The target is bacterial ADP-ribosylation/crystallin J1: MELFRPVGEKELELIKQAGWRSFPPRLPEQPIFYPVLNARYAGEIAGRWNTKDANSGFKGYVTRFAVEDEYISRFEPHQAGASYHMEYWIPAEELAEFNRHIVGEIEVIQTFE

The starting antibody Fv, numbered sequentially along each chain: VH: QVQLQESGPGLVKPSETLSLTCTVSGFSDSIYSDHWVRQAPGKGLEWLGVIYEDGDTYYNTPFTSRLTISVDTSKNQFSLKLSSVTAADTAVYYCARETRRLLDHWGQGTLVTVSS VL: EIVLTQSPDFQSVTPKEKVTITCRASQSVLLGLHWYQQKPDQSPKLLIKHGKVLESGIPSRFSGSGSGTDFTLTINSLEAEDAATYYCQQYYSQPYTFGQGTKLEIK

Structure prediction before any mutation:
């Protein structure tokens, strides 16, 4: 299943250091990891939020990746807003397992400044 | 900083339409949605509904036939209309903005009394 | 809809004591739950987000725990200014719902 995640500069560097195959552990104040179901939603966050956020280095990146269908089917997608604002809610303690089910590499498909 | 302010009549007659406007100042480029919440005197908080940036809405089930939430982006305003009101609709009405799944910006609230 | 049930409805407490308020959801909300404080004649104020994350500017004596259906708000060493009504709120699914509230008074 194809999923997307908007990231800032610090998270992107950690993804690169991990060989483009995994997302970094969440900080204590980030108990949920939010992969999103479409590039439009990820682009809104990266373009509007990450570019205004100091911890993101005022830059936003849309990443694209795939996860095994059987694995992700254990979770329900959630509507976080309008009908296209669809996302999964992955508890931070499950992110290591989530990462093991990523297929291929995490790709940057869009950049915002 | 985002700030919200409710405005509208404080007294509405039964069977008429309650109409409120929320003015948003200190605009942010964050993804957001705008909500109405009410609280009857001495009672708890009741979520009424939401409007998104694209004009989509979702109303709480008891209000689906009476509630309209709308937005005027040119004025940075969103509004509430509640038709066919009764004394049960007497409450403090709050507007609130949700950013990143947090109802983190609230207006001060305005009391609307439904009385003859 | 997801019903949130708080306990207790009301508690009279002594300053410096530990207070525990619970919120039980009728179905799992994962971490999709917030806690608010409301003082008389004021709008609700966000205290705890995502079940356990302290909001900026909130004193460290407040903490949240739990996930799924059972959540707890804890006030360690209660202060007089903590007299208020406390609400849990779920944002896991629409319609959003609030618990019925827990009123704390100082003895």
């Amino acid at each position: 299943m194809e999923l997307f995640r908007p990231v800032g500069e610090k998270e992107l560097e950690l993804i690169k250091q991990a060989g483009w195959r995994s997302f970094p552990p969440r900080l204590p104040e980030q108990p949920i990891f939010y992969p999103v179901l479409n590039a439009r939603y990820a682009g809104e966050i990266a373009g509007r939020w990450n570019t205004k956020d100091a911890n993101s280095g005022f830059k936003g990146y849309v990443t694209r990746f795939a996860v095994e269908d059987e694995y992700i089917s254990r979770f329900e997608p959630h509507q976080a807003g309008a009908s296209y604002h669809m996302e999964y809610w992955i508890p931070a303690e499950e992110l290591a397992e989530f990462n093991r089910h990523i297929v291929g590499e995490i790709e940057v498909i869009q950049t915002f400044e | 900083q985002v700030q919200l302010q409710e405005s509208g009549p404080g007294l509405v007659k039964p069977s008429e339409t309650l109409s409120l406007t929320c003015t948003v100042s200190g605009f942010s480029d964050s993804i957001y949605s705008d909500h109405w919440v009410r609280q009857a005197p001495g009672k708890g908080l009741e979520w009424l509904g939401v409007i998104y940036e694209d004009g989509d809405t979702y109303y709480n089930t008891p209000f689906t036939s009476r509630l309209t939430i709308s937005v005027d982006t040119s004025k940075n305003q969103f509004s509430l209309k509640l038709s066919s009101v009764t004394a049960a609709d007497t409450a403090v009405y709050y507007c609130a903005r949700e950013t990143r799944r947090l109802l983190d910006h609230w207006g001060q609230g305005t009391l609307v009394t439904v009385s003859s | 809809e997801i019903v949130l049930t708080q306990s207790p409805d009301f508690q009279s407490v002594t300053p410096k004591e530990k207070v525990t308020i619970t919120c039980r959801a009728s179905q799992s909300v994962l971490l999709g739950l917030h806690w608010y404080q409301q003082k008389p004649d004021q709008s609700p104020k966000l205290l705890i987000k995502h079940g356990k994350v302290l909001e900026s500017g909130i004193p460290s004596r407040f903490s949240g725990s739990g996930s799924g259906t059972d959540f707890t708000l804890t006030i360690n060493s209660l202060e007089a200014e903590d007299a208020a009504t406390y609400y849990c709120q779920q944002y896991y699914s629409q319609p959003y719902t609030f618990g019925q509230g827990t009123k704390l008074e100082i003895k």

All structures and binding changes here are computed predictions, not measurements.

## Light-chain 91

How is predicted binding affected by light-chain Tyr91→Phe? Negatively. Tyrosine rests against target Trp89, while phenylalanine only grazes it, so the hydroxyl may help position the ring. Contacts elsewhere are both gained and lost. The starting design remains the running best.

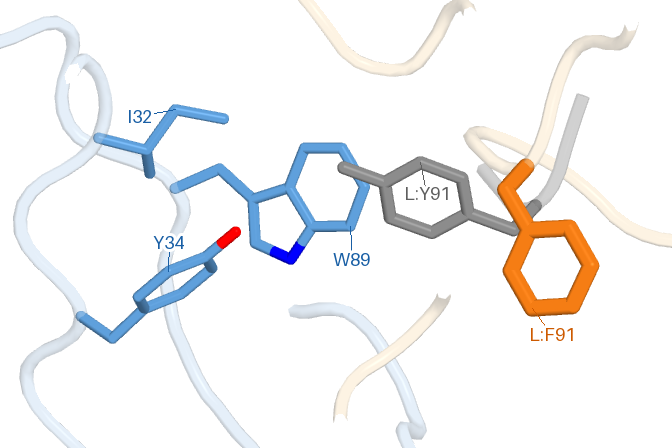
Light-chain Tyr91→Phe, with the old side chain gray, the new one orange, and target Ile32, Tyr34 and Trp89 blue. These views use one predicted model apiece and draw its polar contacts as dashes; the text goes by what most predictions agree on, which may be fewer bonds.

## Heavy-chain 30 and 33

Do heavy-chain Ser30→Thr and Ser33→Asp weaken or strengthen the modelled grip? They strengthen it, and both carry forward. Ser30 only brushes target Arg48 and Trp49, whereas Thr30 hydrogen-bonds through its own backbone to Arg48 and also bonds to that residue's backbone. Asp33 just reaches target Ala80 and Gly81, where serine has no steady contact. This mutant alone cannot divide the credit.

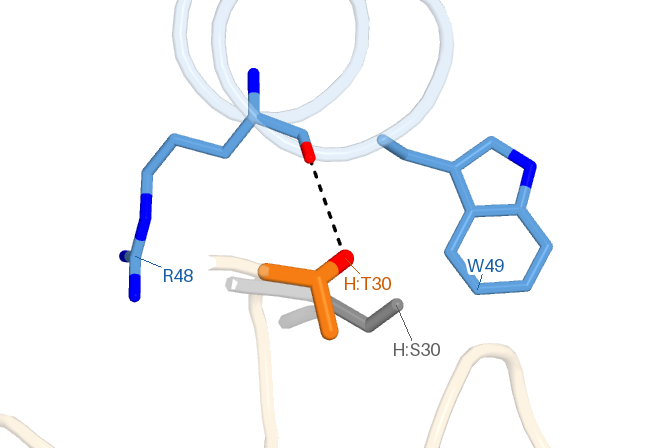
Heavy-chain Ser30→Thr with target Arg48 and Trp49.

## Heavy-chain 99

Is the heavy-chain Thr99→Ile mutant predicted to bind worse than the running best? No, it does better and takes over. Threonine makes no lasting contact, but isoleucine lightly touches target Trp49, and heavy-chain Arg100 now settles against target Ile45. A more hydrophobic residue plausibly suits this nonpolar patch of helix.

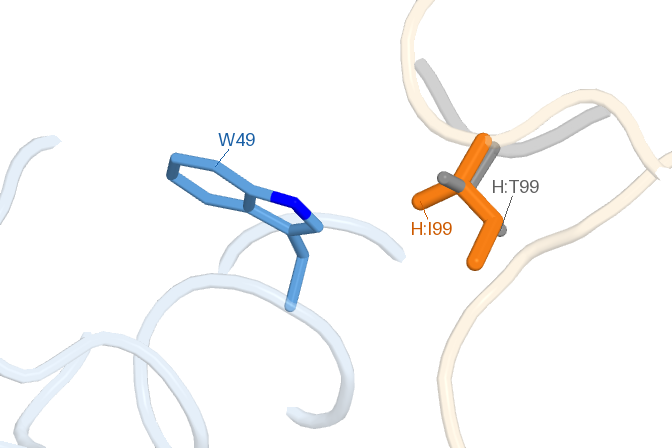
Heavy-chain Thr99→Ile with target Trp49.

## Light-chain 53 and 91

Would you keep or drop light-chain Val53→Ile with Tyr91→Phe? Drop the pair; predicted binding suffers. Valine lies against target Glu29 and Pro31, but isoleucine holds only Glu29, and light-chain Lys52 also loses Pro31. Phe91 stays against target Trp89 this time, though its earlier result suggests it shares the blame.

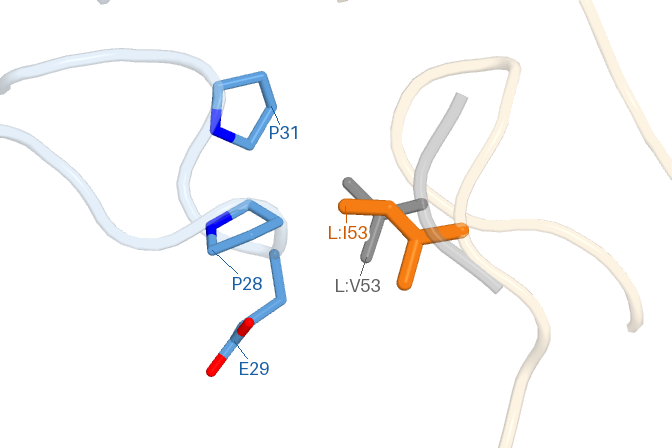
Light-chain Val53→Ile with target Pro28, Glu29 and Pro31.

## Light-chain 32 and 53

What do light-chain Gly32→Leu and Val53→Ala do to computed binding? They weaken it greatly. Leucine presses on target Trp89, which glycine hardly reaches, but light-chain Tyr91 loses that ring and light-chain Leu31 loses target Ile32, suggesting crowding. Ala53 keeps valine's contact with target Glu29, while both it and light-chain Lys52 lose target Pro31.

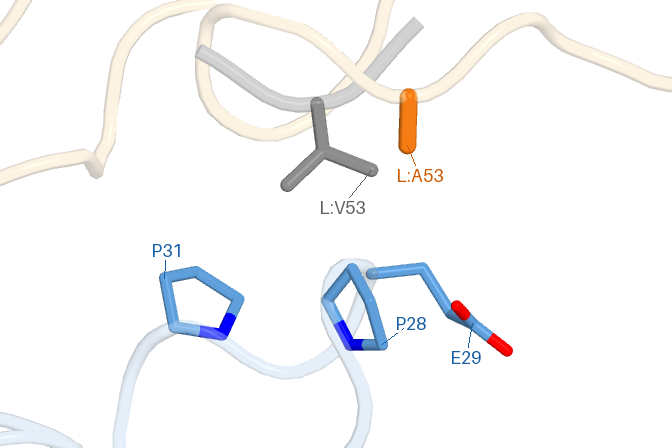
Light-chain Val53→Ala with target Pro28, Glu29 and Pro31.

## Light-chain 32 and 92

Do light-chain Gly32→Ser and Tyr92→Phe loosen or tighten the predicted grip? They loosen it. Serine skims target Trp89 as glycine does, and phenylalanine retains tyrosine's packing against target His78 and Trp89. Heavy-chain Ile31 loses target Ile45, but the local contacts offer no explanation.

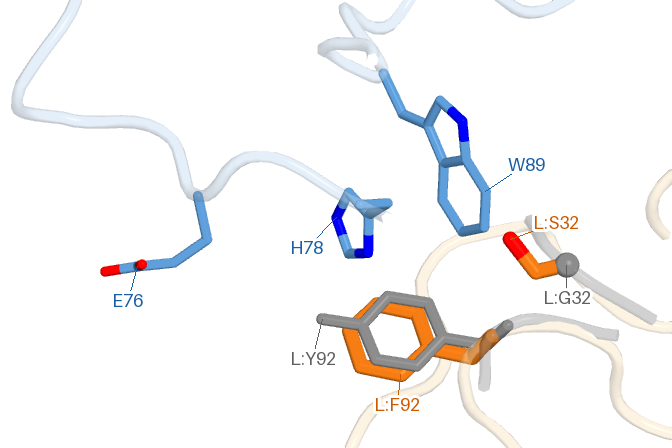
Light-chain Gly32→Ser and Tyr92→Phe with target Glu76, His78 and Trp89.

## Heavy-chain 31

Is the heavy-chain Ile31→Arg mutant expected to bind worse than the running best? Yes, far worse. Isoleucine nestles against target Glu44, Ile45 and Arg48. Arginine instead forms a salt bridge with Glu44, hydrogen-bonds to the backbone of target Ala80 and leans on target His85. Meanwhile heavy-chain Thr30 loses both bonds to Arg48, and heavy-chain Arg100 loses Ile45. The new polar contacts apparently cannot repay the disturbed fit along the helix.

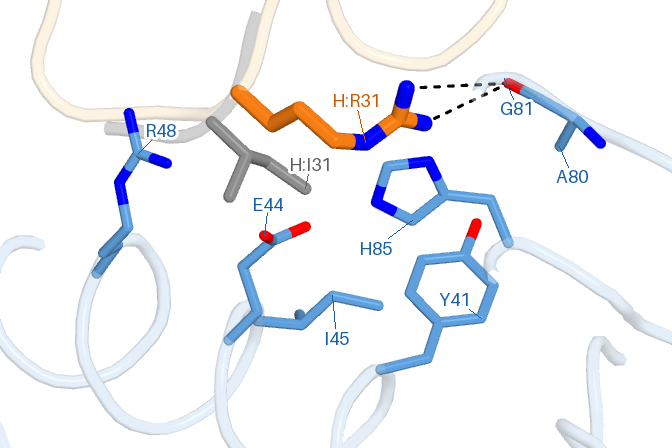
Heavy-chain Ile31→Arg with target residues including Glu44, Ile45, Arg48, Ala80 and His85.

## Heavy-chain 52

Would you keep or drop heavy-chain Tyr52→Phe? Either way; predicted binding hardly shifts. Both rings lie against target Gly81 and Ala82, so the hydroxyl seems dispensable. The running best retains tyrosine.

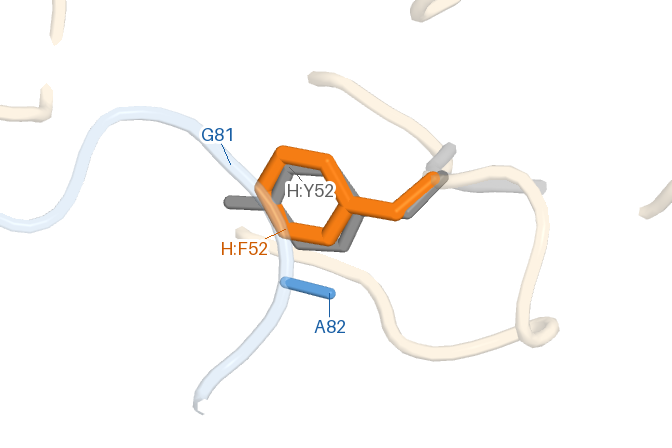
Heavy-chain Tyr52→Phe with target Gly81 and Ala82.

## Heavy-chain 101 and light-chain 92

How is modelled binding affected by heavy-chain Arg101→Val with light-chain Tyr92→His? Very negatively. Arg101 rests on target Tyr34 and forms a salt bridge with target Glu87, while Tyr92 meets target His78 and Trp89. The mutant cannot be placed reliably, so its contacts are unknown. Valine's inability to form the salt bridge is a plausible cause, but histidine may contribute.

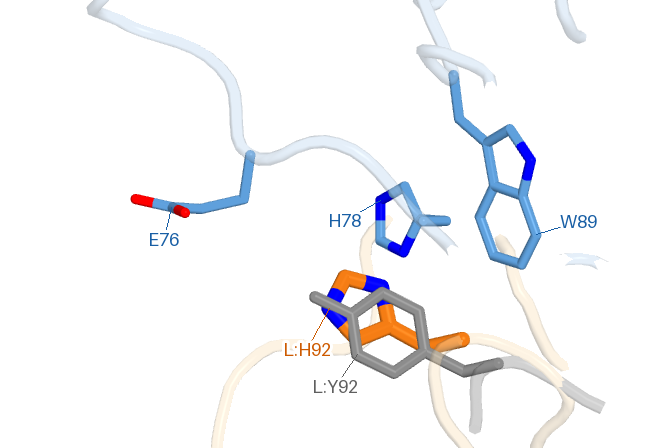
Light-chain Tyr92→His with target Glu76, His78 and Trp89.

## Heavy-chain 33

Does the heavy-chain reversion Asp33→Ser weaken or strengthen the computed hold? It weakens it. The faint contacts with target Ala80 and Gly81 vanish, heavy-chain Thr30 loses its bond to the backbone of target Arg48, and heavy-chain Arg100 leaves target Ile45. Asp33 therefore matters in itself, perhaps by positioning the surrounding loops.

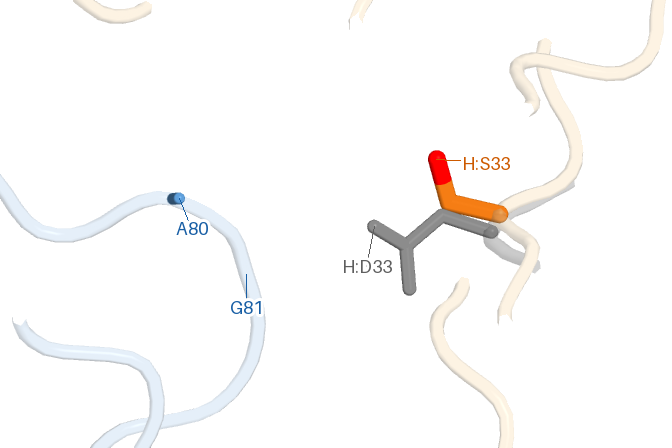
Heavy-chain Asp33→Ser with target Ala80 and Gly81.

## Heavy-chain 32 and light-chain 91

Is the mutant with heavy-chain Tyr32→Glu and light-chain Tyr91→Met predicted to bind worse than the running best? Yes, much worse. Glutamate gives up tyrosine's slight touch on target Arg48, and heavy-chain Thr30 and Ile31 each lose a contact there. Methionine only skims target Trp89, perhaps for want of Tyr91's flat ring. New packing elsewhere does not compensate, and either mutation could be responsible.

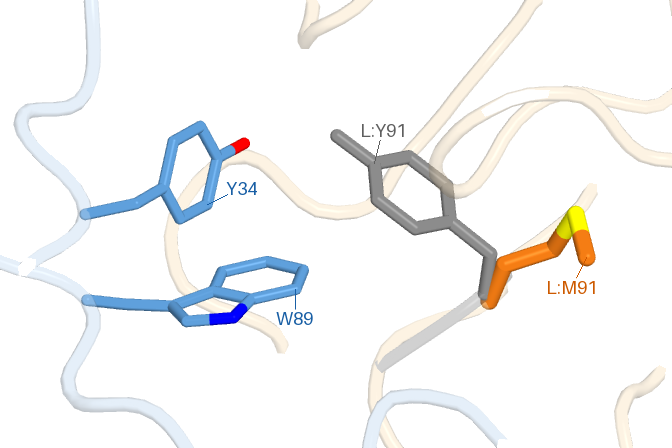
Light-chain Tyr91→Met with target Tyr34 and Trp89.

## Heavy-chain 31 again

Should heavy-chain Ile31→Val stay or go? It goes; expected binding suffers. One carbon smaller, valine keeps target Glu44 and Arg48 but misses target Ile45, and heavy-chain Thr30 loses its bond to the Arg48 backbone. Isoleucine's size may seat this loop better against the helix.

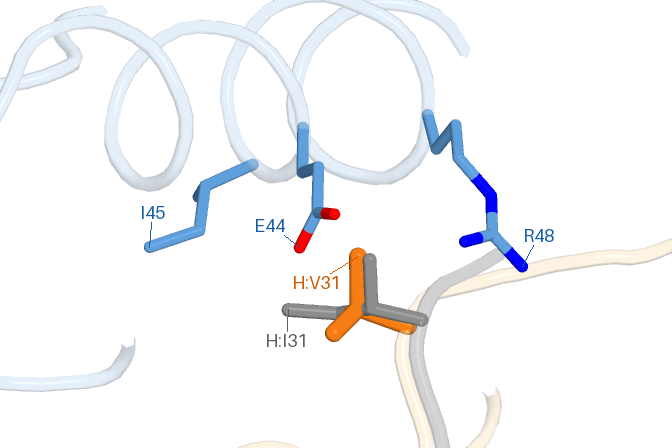
Heavy-chain Ile31→Val with target Glu44, Ile45 and Arg48.

## Heavy-chain 32 and 100

How does predicted binding respond to heavy-chain Tyr32→His and Arg100→Leu? Positively, making this mutant the running best. Histidine grazes target Arg48 as tyrosine does, and leucine preserves arginine's packing against target Ile45 and Trp49, although heavy-chain Ile31 loses Ile45 and Arg48. Covering a hydrophobic patch without burying a charge could explain the gain, but neither mutation is tested alone.

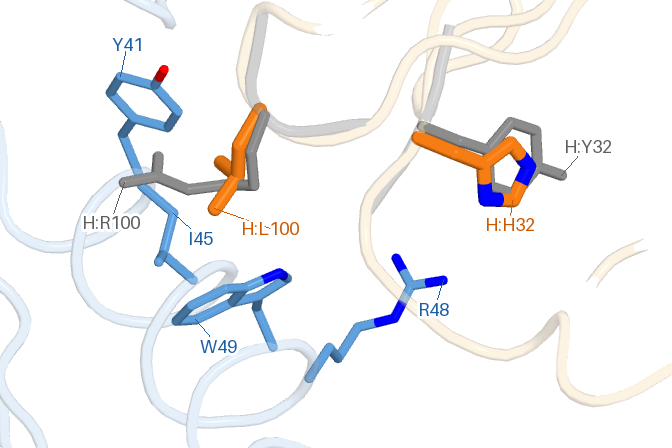
Heavy-chain Tyr32→His and Arg100→Leu with target Tyr41, Ile45, Arg48 and Trp49.

## Heavy-chain 101 and light-chain 50

Do heavy-chain Arg101→Tyr and light-chain His50→Leu strengthen or weaken the modelled grip? They weaken it sharply. In the running best, Arg101 engages target Tyr34 and Glu87, and His50 sits against target Pro31. The mutant's placement is too uncertain to read. Tyrosine, like valine, lacks a charge to pair with Glu87, though a second mutation again clouds that inference.

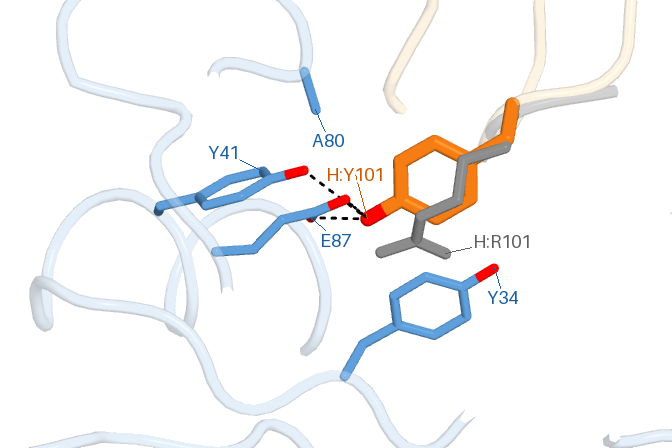
Heavy-chain Arg101→Tyr with target Tyr34, Tyr41, Ala80 and Glu87.

## Heavy-chain 54 and light-chain 50

With heavy-chain Asp54→Glu and light-chain His50→Ser, is computed binding worse than in the running best? No, it is about equal, and neither mutation carries forward. Either acid only brushes target Ala82 and Tyr84. Serine reduces histidine's packing against target Pro31 to a light touch, while heavy-chain Ile31 regains target Ile45 and Arg48, possibly offsetting that loss.

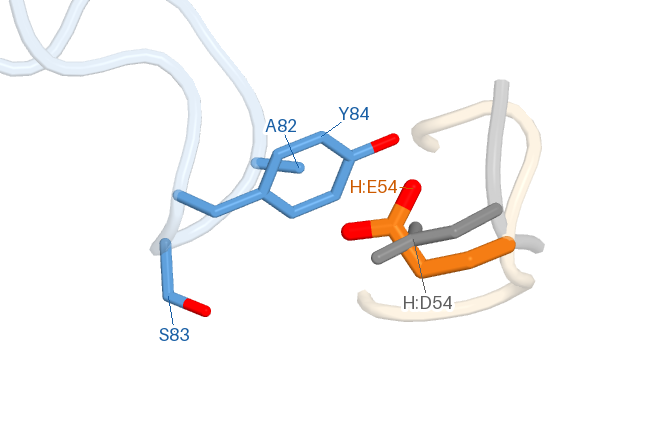
Heavy-chain Asp54→Glu with target Ala82, Ser83 and Tyr84.

## Heavy-chain 30 and 32

Would you keep or drop heavy-chain Thr30→Asp with His32→Tyr? Drop them; predicted binding declines. Aspartate still bonds to target Arg48 through its own backbone, but loses threonine's bond to the Arg48 backbone, perhaps because it has no hydroxyl to act as a donor. Residue 32 grazes Arg48 either way, yet may share the blame. New heavy-chain Ile31 contacts with target Tyr41 and His85 do not make up the difference.

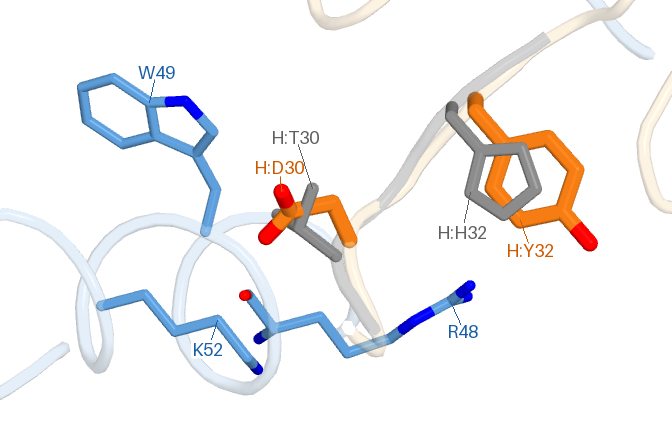
Heavy-chain Thr30→Asp and His32→Tyr with target Arg48, Trp49 and Lys52.

## Light-chain 91 again

How is expected binding affected by light-chain Tyr91→Trp? Negatively. Tryptophan keeps tyrosine's packing against target Trp89 and adds target Tyr34, so the contacts do not explain the decline. Touching more of the target need not mean fitting it better.

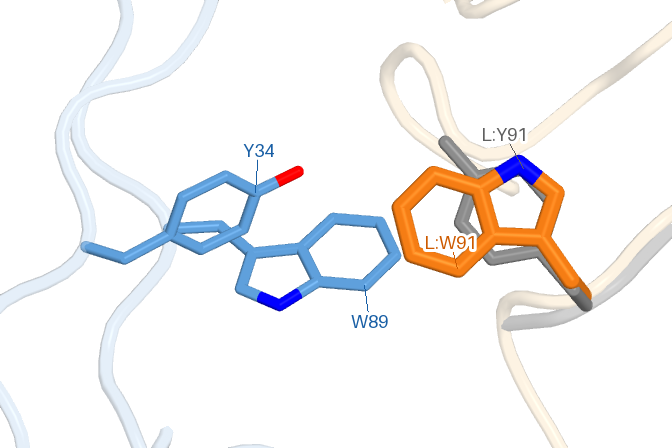
Light-chain Tyr91→Trp with target Tyr34 and Trp89.

## What the predictions favor

The overall best carries heavy-chain Ser30→Thr, Tyr32→His, Ser33→Asp, Thr99→Ile and Arg100→Leu, with the light chain unchanged. Its interface is confidently modelled, and it is predicted to bind far better than the starting design.

Its sequence: VH: QVQLQESGPGLVKPSETLSLTCTVSGFSDTIHDDHWVRQAPGKGLEWLGVIYEDGDTYYNTPFTSRLTISVDTSKNQFSLKLSSVTAADTAVYYCAREILRLLDHWGQGTLVTVSS VL: EIVLTQSPDFQSVTPKEKVTITCRASQSVLLGLHWYQQKPDQSPKLLIKHGKVLESGIPSRFSGSGSGTDFTLTINSLEAEDAATYYCQQYYSQPYTFGQGTKLEIK

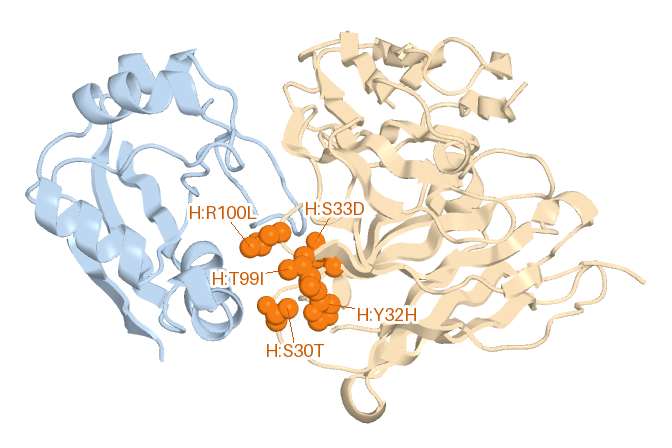
The whole final complex, with the target pale blue, the binder pale orange, and side chains that differ from the start as orange spheres.

Along the target helix, the predictions favor hydrogen bonding from heavy-chain Thr30 to target Arg48, which also forms salt bridges with heavy-chain Asp29 and Glu53. Around target Ile45 and Trp49, they favor aliphatic side chains: heavy-chain Ile31, Ile99 and Leu100, the last introduced together with His32. Heavy-chain Asp33 helps despite little direct contact.

Against the target's loops, they favor keeping positively charged heavy-chain Arg101 by target Tyr34 and Glu87, and accept either tyrosine or phenylalanine at heavy-chain 52. Light-chain Leu30, Tyr91 and Tyr92 surround target Trp89, with tyrosine preferred at 91, while light-chain Leu31, His50, Lys52 and Val53 cover target Pro31.

The predictions argue against arginine or valine at heavy-chain 31 and, less certainly because the mutations come in pairs, against enlarging light-chain Gly32 or resizing light-chain Val53. Finally, they favor protecting heavy-chain Thr30's bond to the backbone of target Arg48: every mutant seen to lose it fares worse, whatever contacts it gains.